# Substitutions in a nanobody against glycine cleavage system H protein

The starting design was a 123-residue nanobody that sat across several strands of the glycine cleavage system H protein from Bacillaceae, with its CDR3 reaching a neighbouring helix. All structures and binding outcomes here were computed, and none came from an experiment.

Target: MYHSKEHLWVKVDNSIATLGITDYAQSTLGEIVFLELPEVGTSTVKDASFGSIESVKITSELFSPINGQIVEVNTELEGSPELVNESPYDKGWLLKVKASNTEEIKELLNAEEYDNYVSKS

Starting nanobody: EVQLLESGGGEVQPGGSLRLSCAASGFTFSTSIMSWYRQAPGKQREWVSTIGLFGSARYAESVKGRFTISRDNAKNTLYLQMSSLRAEDTAVYYCAKISNRLGDDGGVQNLYWGQGTLVTVKP

Here is the predicted structure of the unmutated complex.
């Protein structure tokens, strides 16, 4: 599992990257009440905004860790946004993306590097 | 540099309508989360409405059904259509750009603001 400095995790399986926000990020946001995510077929651009996430406190932008094309969006979050709080690495996933270049994913942070990054922030 | 310039405020009778505009520059408008806030005399600034990148809109309970937020990405312009205006809607209305990223500290909304436009609802 890889991580961005924008607090997204990335799991790759057969060139399909699943994206979500980390446990650190969901805990910092608090209770999540709404997400705006792009439609299937939309392109993602590394380090560009692809959507938003709203807690009871604040609204934050979401930034893509990779370039690719969205092949699936988690529509369960429309009725159950709290899944992002309850199950950030499993049921709380956001997008599935066909990665343009899977080698760029290896440049992201592993678990230890991400833990170090957030501890120093 | 982020610049937000509101216009369209003025005096209106109760039950009347106004359309506010916000001209945006200095950032990529089409990928930004935009909001309206308002501040009545002697009150704290309060959230009115937010619109996401793809047009998903949220509203404060006090304005639901009466106000409509919209955006025109080709013109870099945010709008607030206000109808059924009441005396309690009298305020300076501010255009705002949301600047929060994940991992930002806690429950403080981080925003860039415009200068505001005054809306006065008269008897």
């Amino acid at each position: 599992m890889y991580h961005s400095k924008e607090h997204l995790w990335v799991k790759v399986d057969n060139s399909i990257a699943t994206l979500g926000i980390t446990d650190y990020a969901q805990s910092t946001l608090g209770e999540i009440v709404f997400l705006e995510l792009p439609e299937v077929g939309t392109s993602t651009v590394k380090d560009a905004s692809f959507g938003s996430i709203e807690s009871v406190k604040i609204t934050s932008e979401l930034f893509s860790p990779i370039n690719g094309q969205i092949v699936e969006v988690n529509t369960e979050l429309e009725g159950s946004p709290e899944l992002v709080n309850e199950s950030p690495y499993d049921k709380g996933w956001l997008l599935k993306v066909k990665a343009s270049n899977t080698e760029e994913i290896k440049e992201l942070l592993n678990a230890e590097e991400y833990d170090n990054y957030v501890s120093k922030s | 540099e982020v610049q937000l310039l509101e216009s369209g405020g003025g005096e209106v009778q109760p039950g009347g309508s106004l359309r506010l505009s916000c001209a945006a520059s200095g950032f990529t408008f089409s990928t930004s989360i935009m909001s309206w806030y308002r501040q009545a005399p002697g009150k704290q600034r309060e959230w009115v409405s937010t619109i996401g990148l793809f047009g998903s809109a949220r509203y404060a309970e006090s304005v639901k059904g009466r106000f409509t937020i919209s955006r025109d990405n080709a013109k870099n312009t945010l709008y607030l259509q206000m109808s059924s205006l009441r005396a309690e809607d009298t305020a300076v209305y501010y255009c705002a750009k949301i600047s929060n990223r994940l991992g930002d500290d806690g429950g403080v909304q981080n925003l860039y603001w415009g200068q505001g436009t005054l809306v006065t609802v008269k008897p």

Numbering is sequential along each chain and follows no antibody scheme. In CDR2, the backbone from L53 to S56 hydrogen-bonded to target E36, while F54 lay against target E36, L37, P38 and F50. I33 of CDR1 rested on target S52, T59 and E61. In CDR3, N100 paired backbone to backbone with target E61, R101 formed a salt bridge with target E6, and L102 sat among target H7, I21, A25, L29 and L62. Each mutant was compared with the baseline, the best design up to that point.

1. S56G removed a CDR2 side chain that lay against target F34 and E36 and hydrogen-bonded to the latter. The mutant was predicted to underperform the starting design. Glycine kept only the backbone bond to E36, suggesting that the serine's hydroxyl and modest packing were useful.

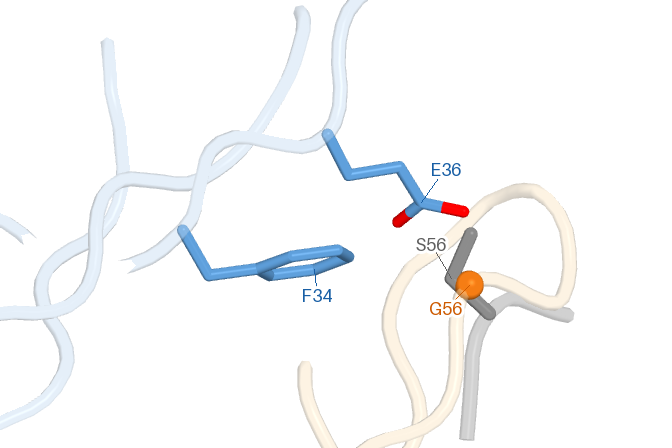
S56G beside target F34 and E36, with the old side chain in gray, the new residue in orange and target residues in blue. Throughout, dashed lines are the polar contacts of just the one model drawn; the text goes by what most predictions agree on, which may be fewer bonds.

2. G106P replaced a CDR3 glycine that only grazed target T28 and I58. Swapped in, it boosted predicted binding, and the mutant became the baseline. Proline packed against target K57 and I58, and binder N100 took over from Q109 in bonding to the backbone of target T59. Added packing and a stiffer loop may both have helped.

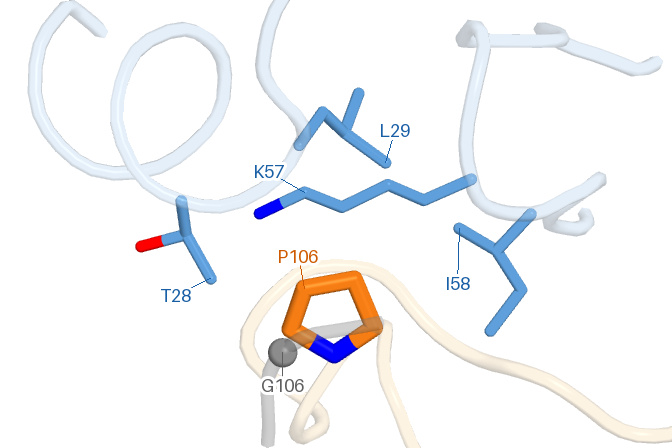
G106P with target T28, L29, K57 and I58.

3. L102S changed the leucine nestled among target H7, I21, A25, L29 and L62. With this substitution, binding was expected to weaken sharply. No reliable bound arrangement emerged, but a small polar serine would probably leave this largely hydrophobic pocket unfilled.

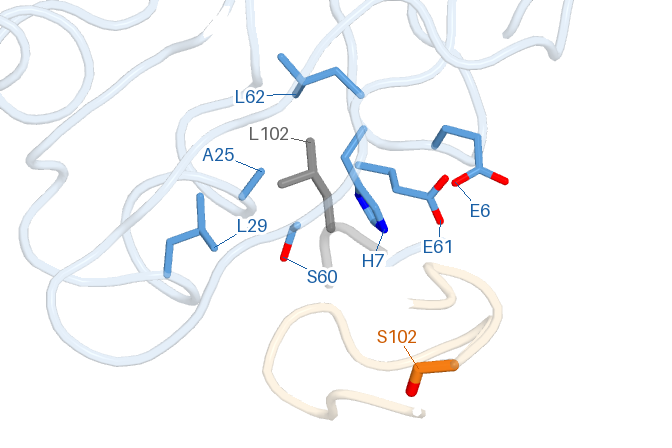
L102S laid onto the earlier design's pose, with target E6, H7, A25, L29, S60, E61 and L62.

4. L53I+L102T altered the same pocket leucine together with L53, which touched target F50 and G51 and bonded through its backbone to target E36. Introducing the pair greatly lowered predicted affinity, and the binder could not be placed with confidence. Given the serine result, I suspect the short, polar threonine, although L53I may have contributed.

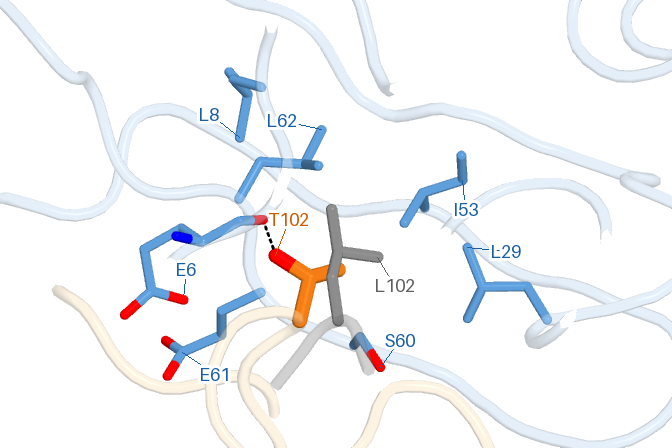
L102T with target E6, L8, L29, I53, S60, E61 and L62.

5. S56G came up again, now alongside P106, with the serine still contacting target F34 and E36. This mutant was modelled as binding worse than the baseline. Again only the backbone bond survived at this position, and binder L53 also slipped off target G51. The serine appeared useful in both backgrounds.

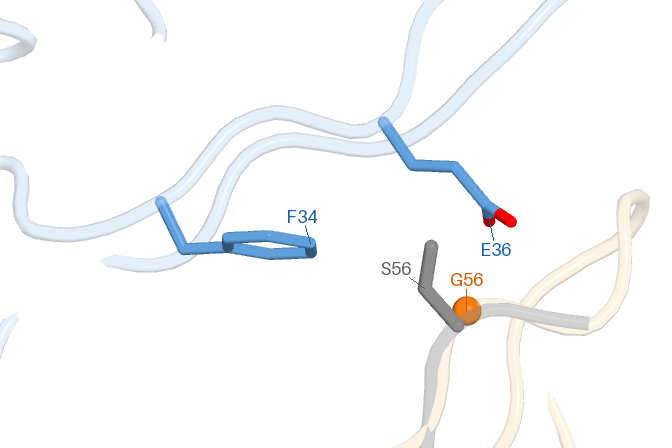
S56G with target F34 and E36.

6. R58F+R101N replaced two arginines. In this baseline R58 formed a salt bridge with target E54, while R101 bridged to target E6 and lay against target F63. The mutant fell far below the baseline in predicted binding and had no dependable pose. Losing both charge pairs was a plausible cause, though their shares could not be separated here.

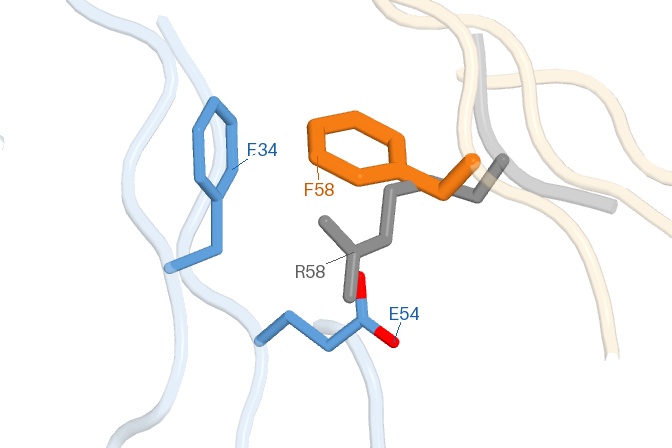
R58F with target F34 and E54.

7. F54N+K97R changed the phenylalanine lying on target E36, L37 and P38, and a lysine that just brushed target E61. Together they left predicted binding about the same, and neither was kept. N54 lost the packing on L37 but hydrogen-bonded to the backbone of target F50, while R97 found no lasting partner. The new bond may have offset the lost ring.

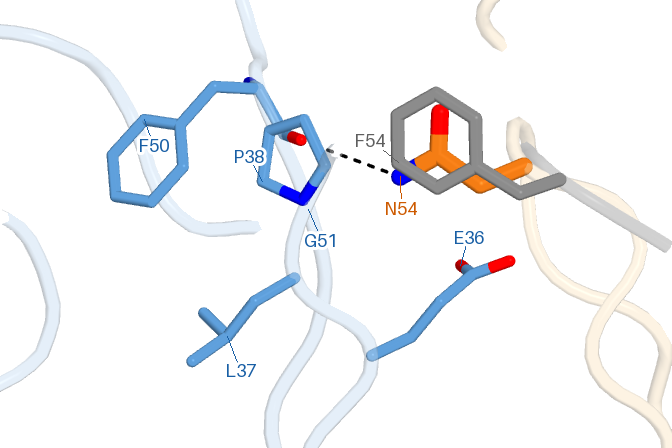
F54N with target E36, L37, P38, F50 and G51.

8. L53N+S56N replaced the leucine on target F50 and G51 and the serine on target F34 and E36. With both applied, binding was expected to weaken. N53 kept its backbone bond to E36 but lost the leucine's packing. N56 still packed and hydrogen-bonded, but without the backbone bond to E36. Either loss could have been responsible.

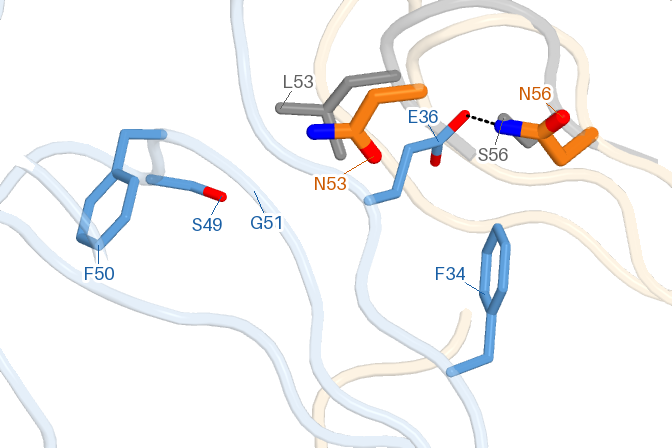
L53N+S56N with target F34, E36, S49, F50 and G51.

9. I98S changed a CDR3 isoleucine in only glancing contact with target T59 and E61. Introducing it lowered predicted affinity by a large margin. Serine made the same marginal contacts, while binder I33 lost target T59 and binder L53 lost target G51. These shifts hardly explained so large a drop, and the isoleucine may instead have supported the loops from within.

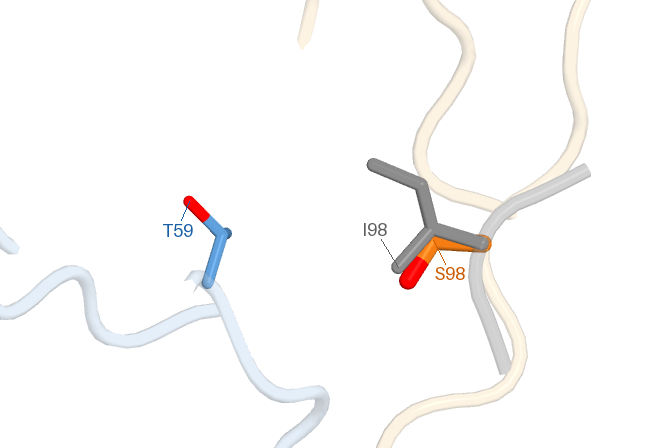
I98S beside target T59.

10. F54R put arginine in place of the ring on target E36, L37 and P38. The mutant was modelled as binding about equally well and was not carried forward. Arginine bonded to the backbone of L37 and P38 and reached target E39. Binder T31 gained target S49 and F50, while binder I33 traded target T59 and E61 for E36. Gains and losses apparently cancelled.

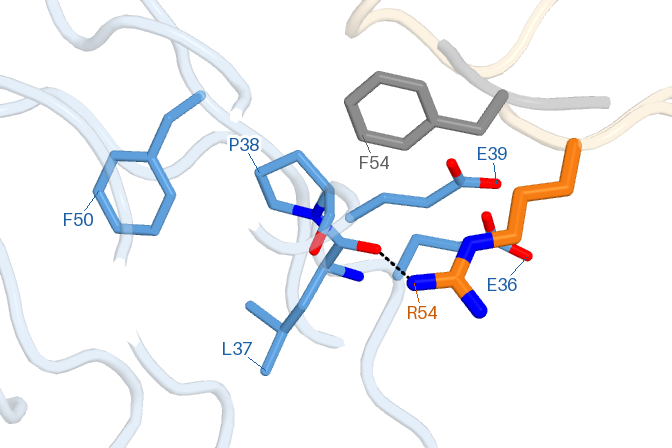
F54R with target E36, L37, P38, E39 and F50.

11. I33T+P106G changed the isoleucine on target S52, T59 and E61 and removed the proline on target K57 and I58. The binder bearing both was predicted to underperform the baseline. T33 made only a backbone hydrogen bond to E61, and G106 scarcely reached the target. Undoing the earlier proline gain could account for this, leaving the threonine's effect uncertain.

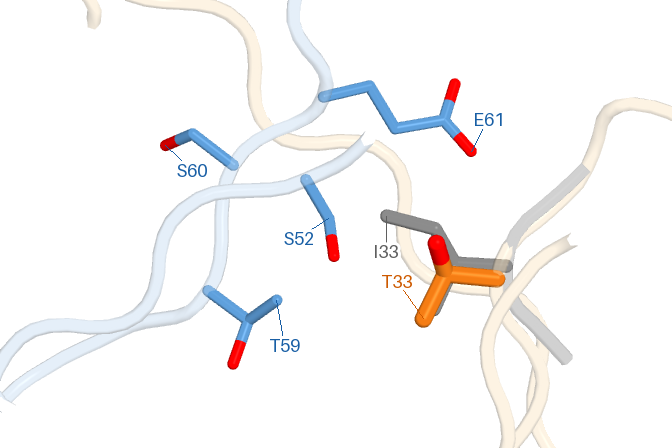
I33T with target S52, T59, S60 and E61.

12. L53F+N100D altered the leucine on target F50 and G51, and an asparagine that packed against target I58 and S60 and bonded to the backbone of target T59 and E61. The pair severely impaired predicted binding. F53 kept the leucine's contacts and added target S49, whereas D100 lost the bond to T59. Aspartate lacks the amide's hydrogen-bond donor and brings negative charge near E61, making it my main suspect, but neither substitution was tested alone.

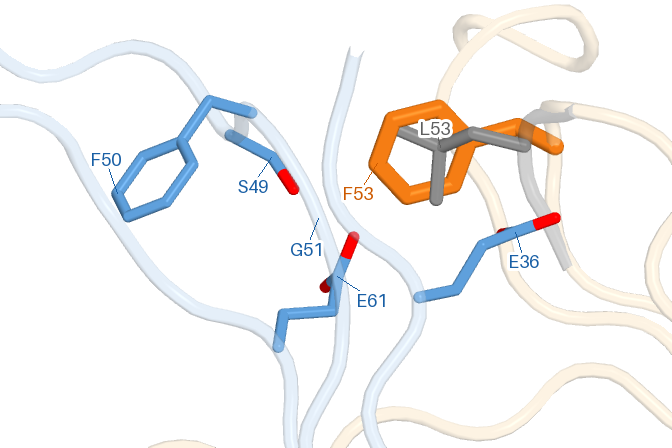
L53F with target E36, S49, F50, G51 and E61.

13. R58Y replaced only the arginine paired with target E54. Binding was expected to weaken greatly. Tyrosine made no stable contact, and binder F54 and G55 lost their backbone bonds to target E36, although binder T31 picked up target S49 and F50. The salt bridge probably helped hold CDR2 in register.

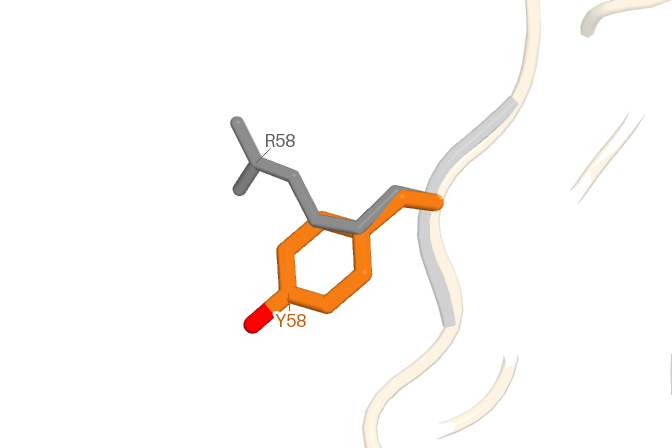
R58Y, with the old binder laid onto the new pose and no target residue near enough to draw.

14. R101Y exchanged the arginine that paired with target E6 and rested on target F63. Introducing it cut predicted affinity steeply and left no trustworthy pose. Tyrosine could in principle pack against F63 but cannot form the salt bridge. Together with mutant 6, this suggested a need for positive charge here.

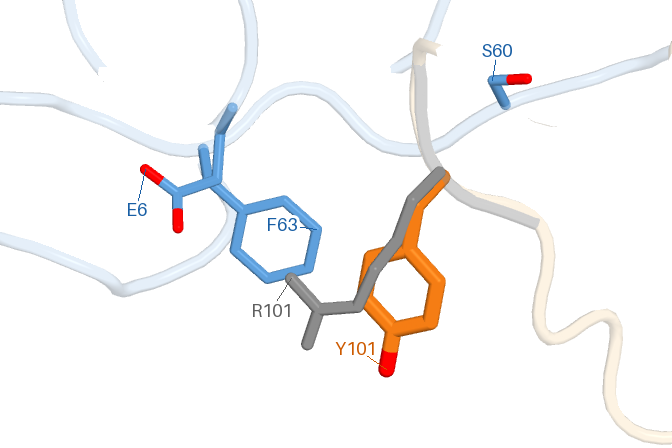
R101Y with target E6, S60 and F63.

15. I33V+N110K trimmed the isoleucine on target S52, T59 and E61 and changed a CDR3 asparagine with no persistent target contact. The mutant was modelled as binding better, so both substitutions joined P106 in the baseline. V33 gave up the packing for a backbone bond to E61, and K110 also lacked a steady partner. In CDR3, P106 shifted from target K57 and I58 to L29, and I98 and Q109 regained target T59. That resettling may have helped, as might extra positive charge near an acidic target, but neither substitution could be credited alone.

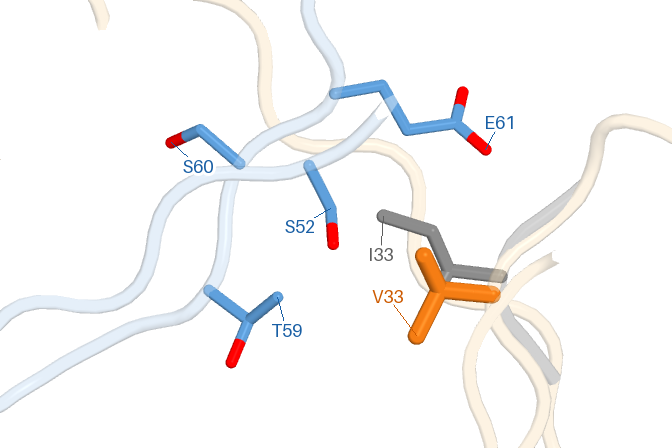
I33V with target S52, T59, S60 and E61.

16. F54Y added a hydroxyl to the ring lying on target E36, L37 and P38. The binder bearing it was predicted to outperform the baseline and replaced it. Tyrosine retained those contacts, packed against target F50 and hydrogen-bonded to its backbone. It seemed to combine the packing of phenylalanine with the polar contact that asparagine had made in mutant 7.

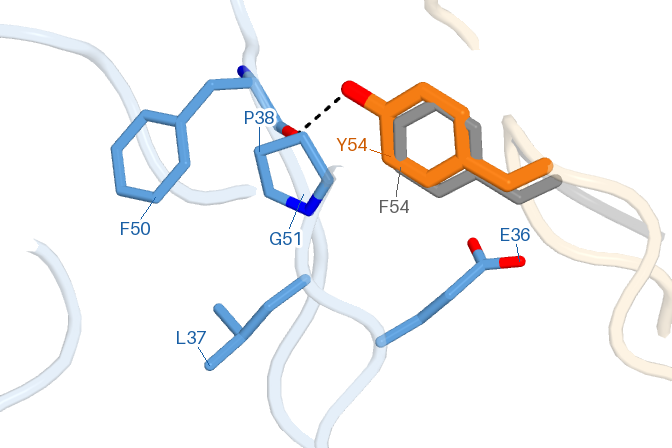
F54Y with target E36, L37, P38, F50 and G51.

17. Y54N replaced the tyrosine spanning target E36, L37, P38 and F50. Swapped into the baseline, it impaired predicted binding. Asparagine kept the backbone bond to E36 and bonded to the backbone of L37, but the packing and the bond to F50 disappeared. Binder T31 and V33 lost their backbone bonds too. A new salt bridge from binder K97 to target E61 apparently could not compensate.

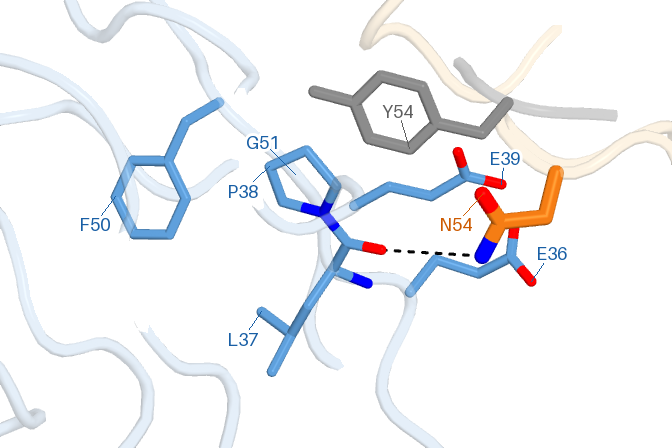
Y54N with target E36, L37, P38, E39, F50 and G51.

18. Y54L+P106G changed the same tyrosine and the proline, which by then rested on target T28 and L29. With both applied, binding was expected to weaken. Leucine held target E36, L37 and P38 but missed F50. Glycine exchanged the proline's packing for a backbone bond with T28, and binder N100 lost its backbone pairing with target E61. Both substitutions removed earlier gains, so both probably contributed.

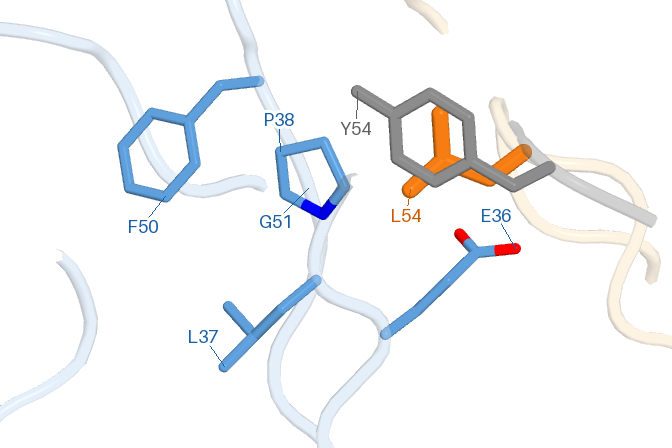
Y54L with target E36, L37, P38, F50 and G51.

The best design overall was mutant 16, carrying I33V+F54Y+G106P+N110K. It was predicted to bind far better than the start, and its interface was modelled with confidence.

Final nanobody: EVQLLESGGGEVQPGGSLRLSCAASGFTFSTSVMSWYRQAPGKQREWVSTIGLYGSARYAESVKGRFTISRDNAKNTLYLQMSSLRAEDTAVYYCAKISNRLGDDPGVQKLYWGQGTLVTVKP

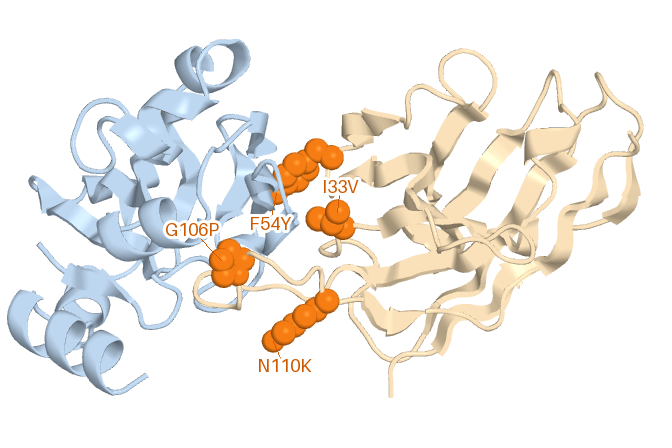
The whole final complex, with the target pale blue, the binder pale orange and side chains that differ from the start as orange spheres.

Against this target, the predictions favored a leucine at binder position 102 to fill the hydrophobic pocket, and arginines at 58 and 101 to meet target E54 and E6. They also favored isoleucine at 98, despite its modest contact. CDR2 did best with its backbone gathered around target E36, serine at 56, and tyrosine at 54 to supply both packing and a hydrogen bond to target F50. Proline was preferred to glycine at 106. Support for binder V33, K110, L53 and N100 was less direct, because those positions changed only in pairs. The substitutions the predictions most clearly argued against were small polar residues at 98 or 102, neutral replacements for either arginine, and glycine at 56.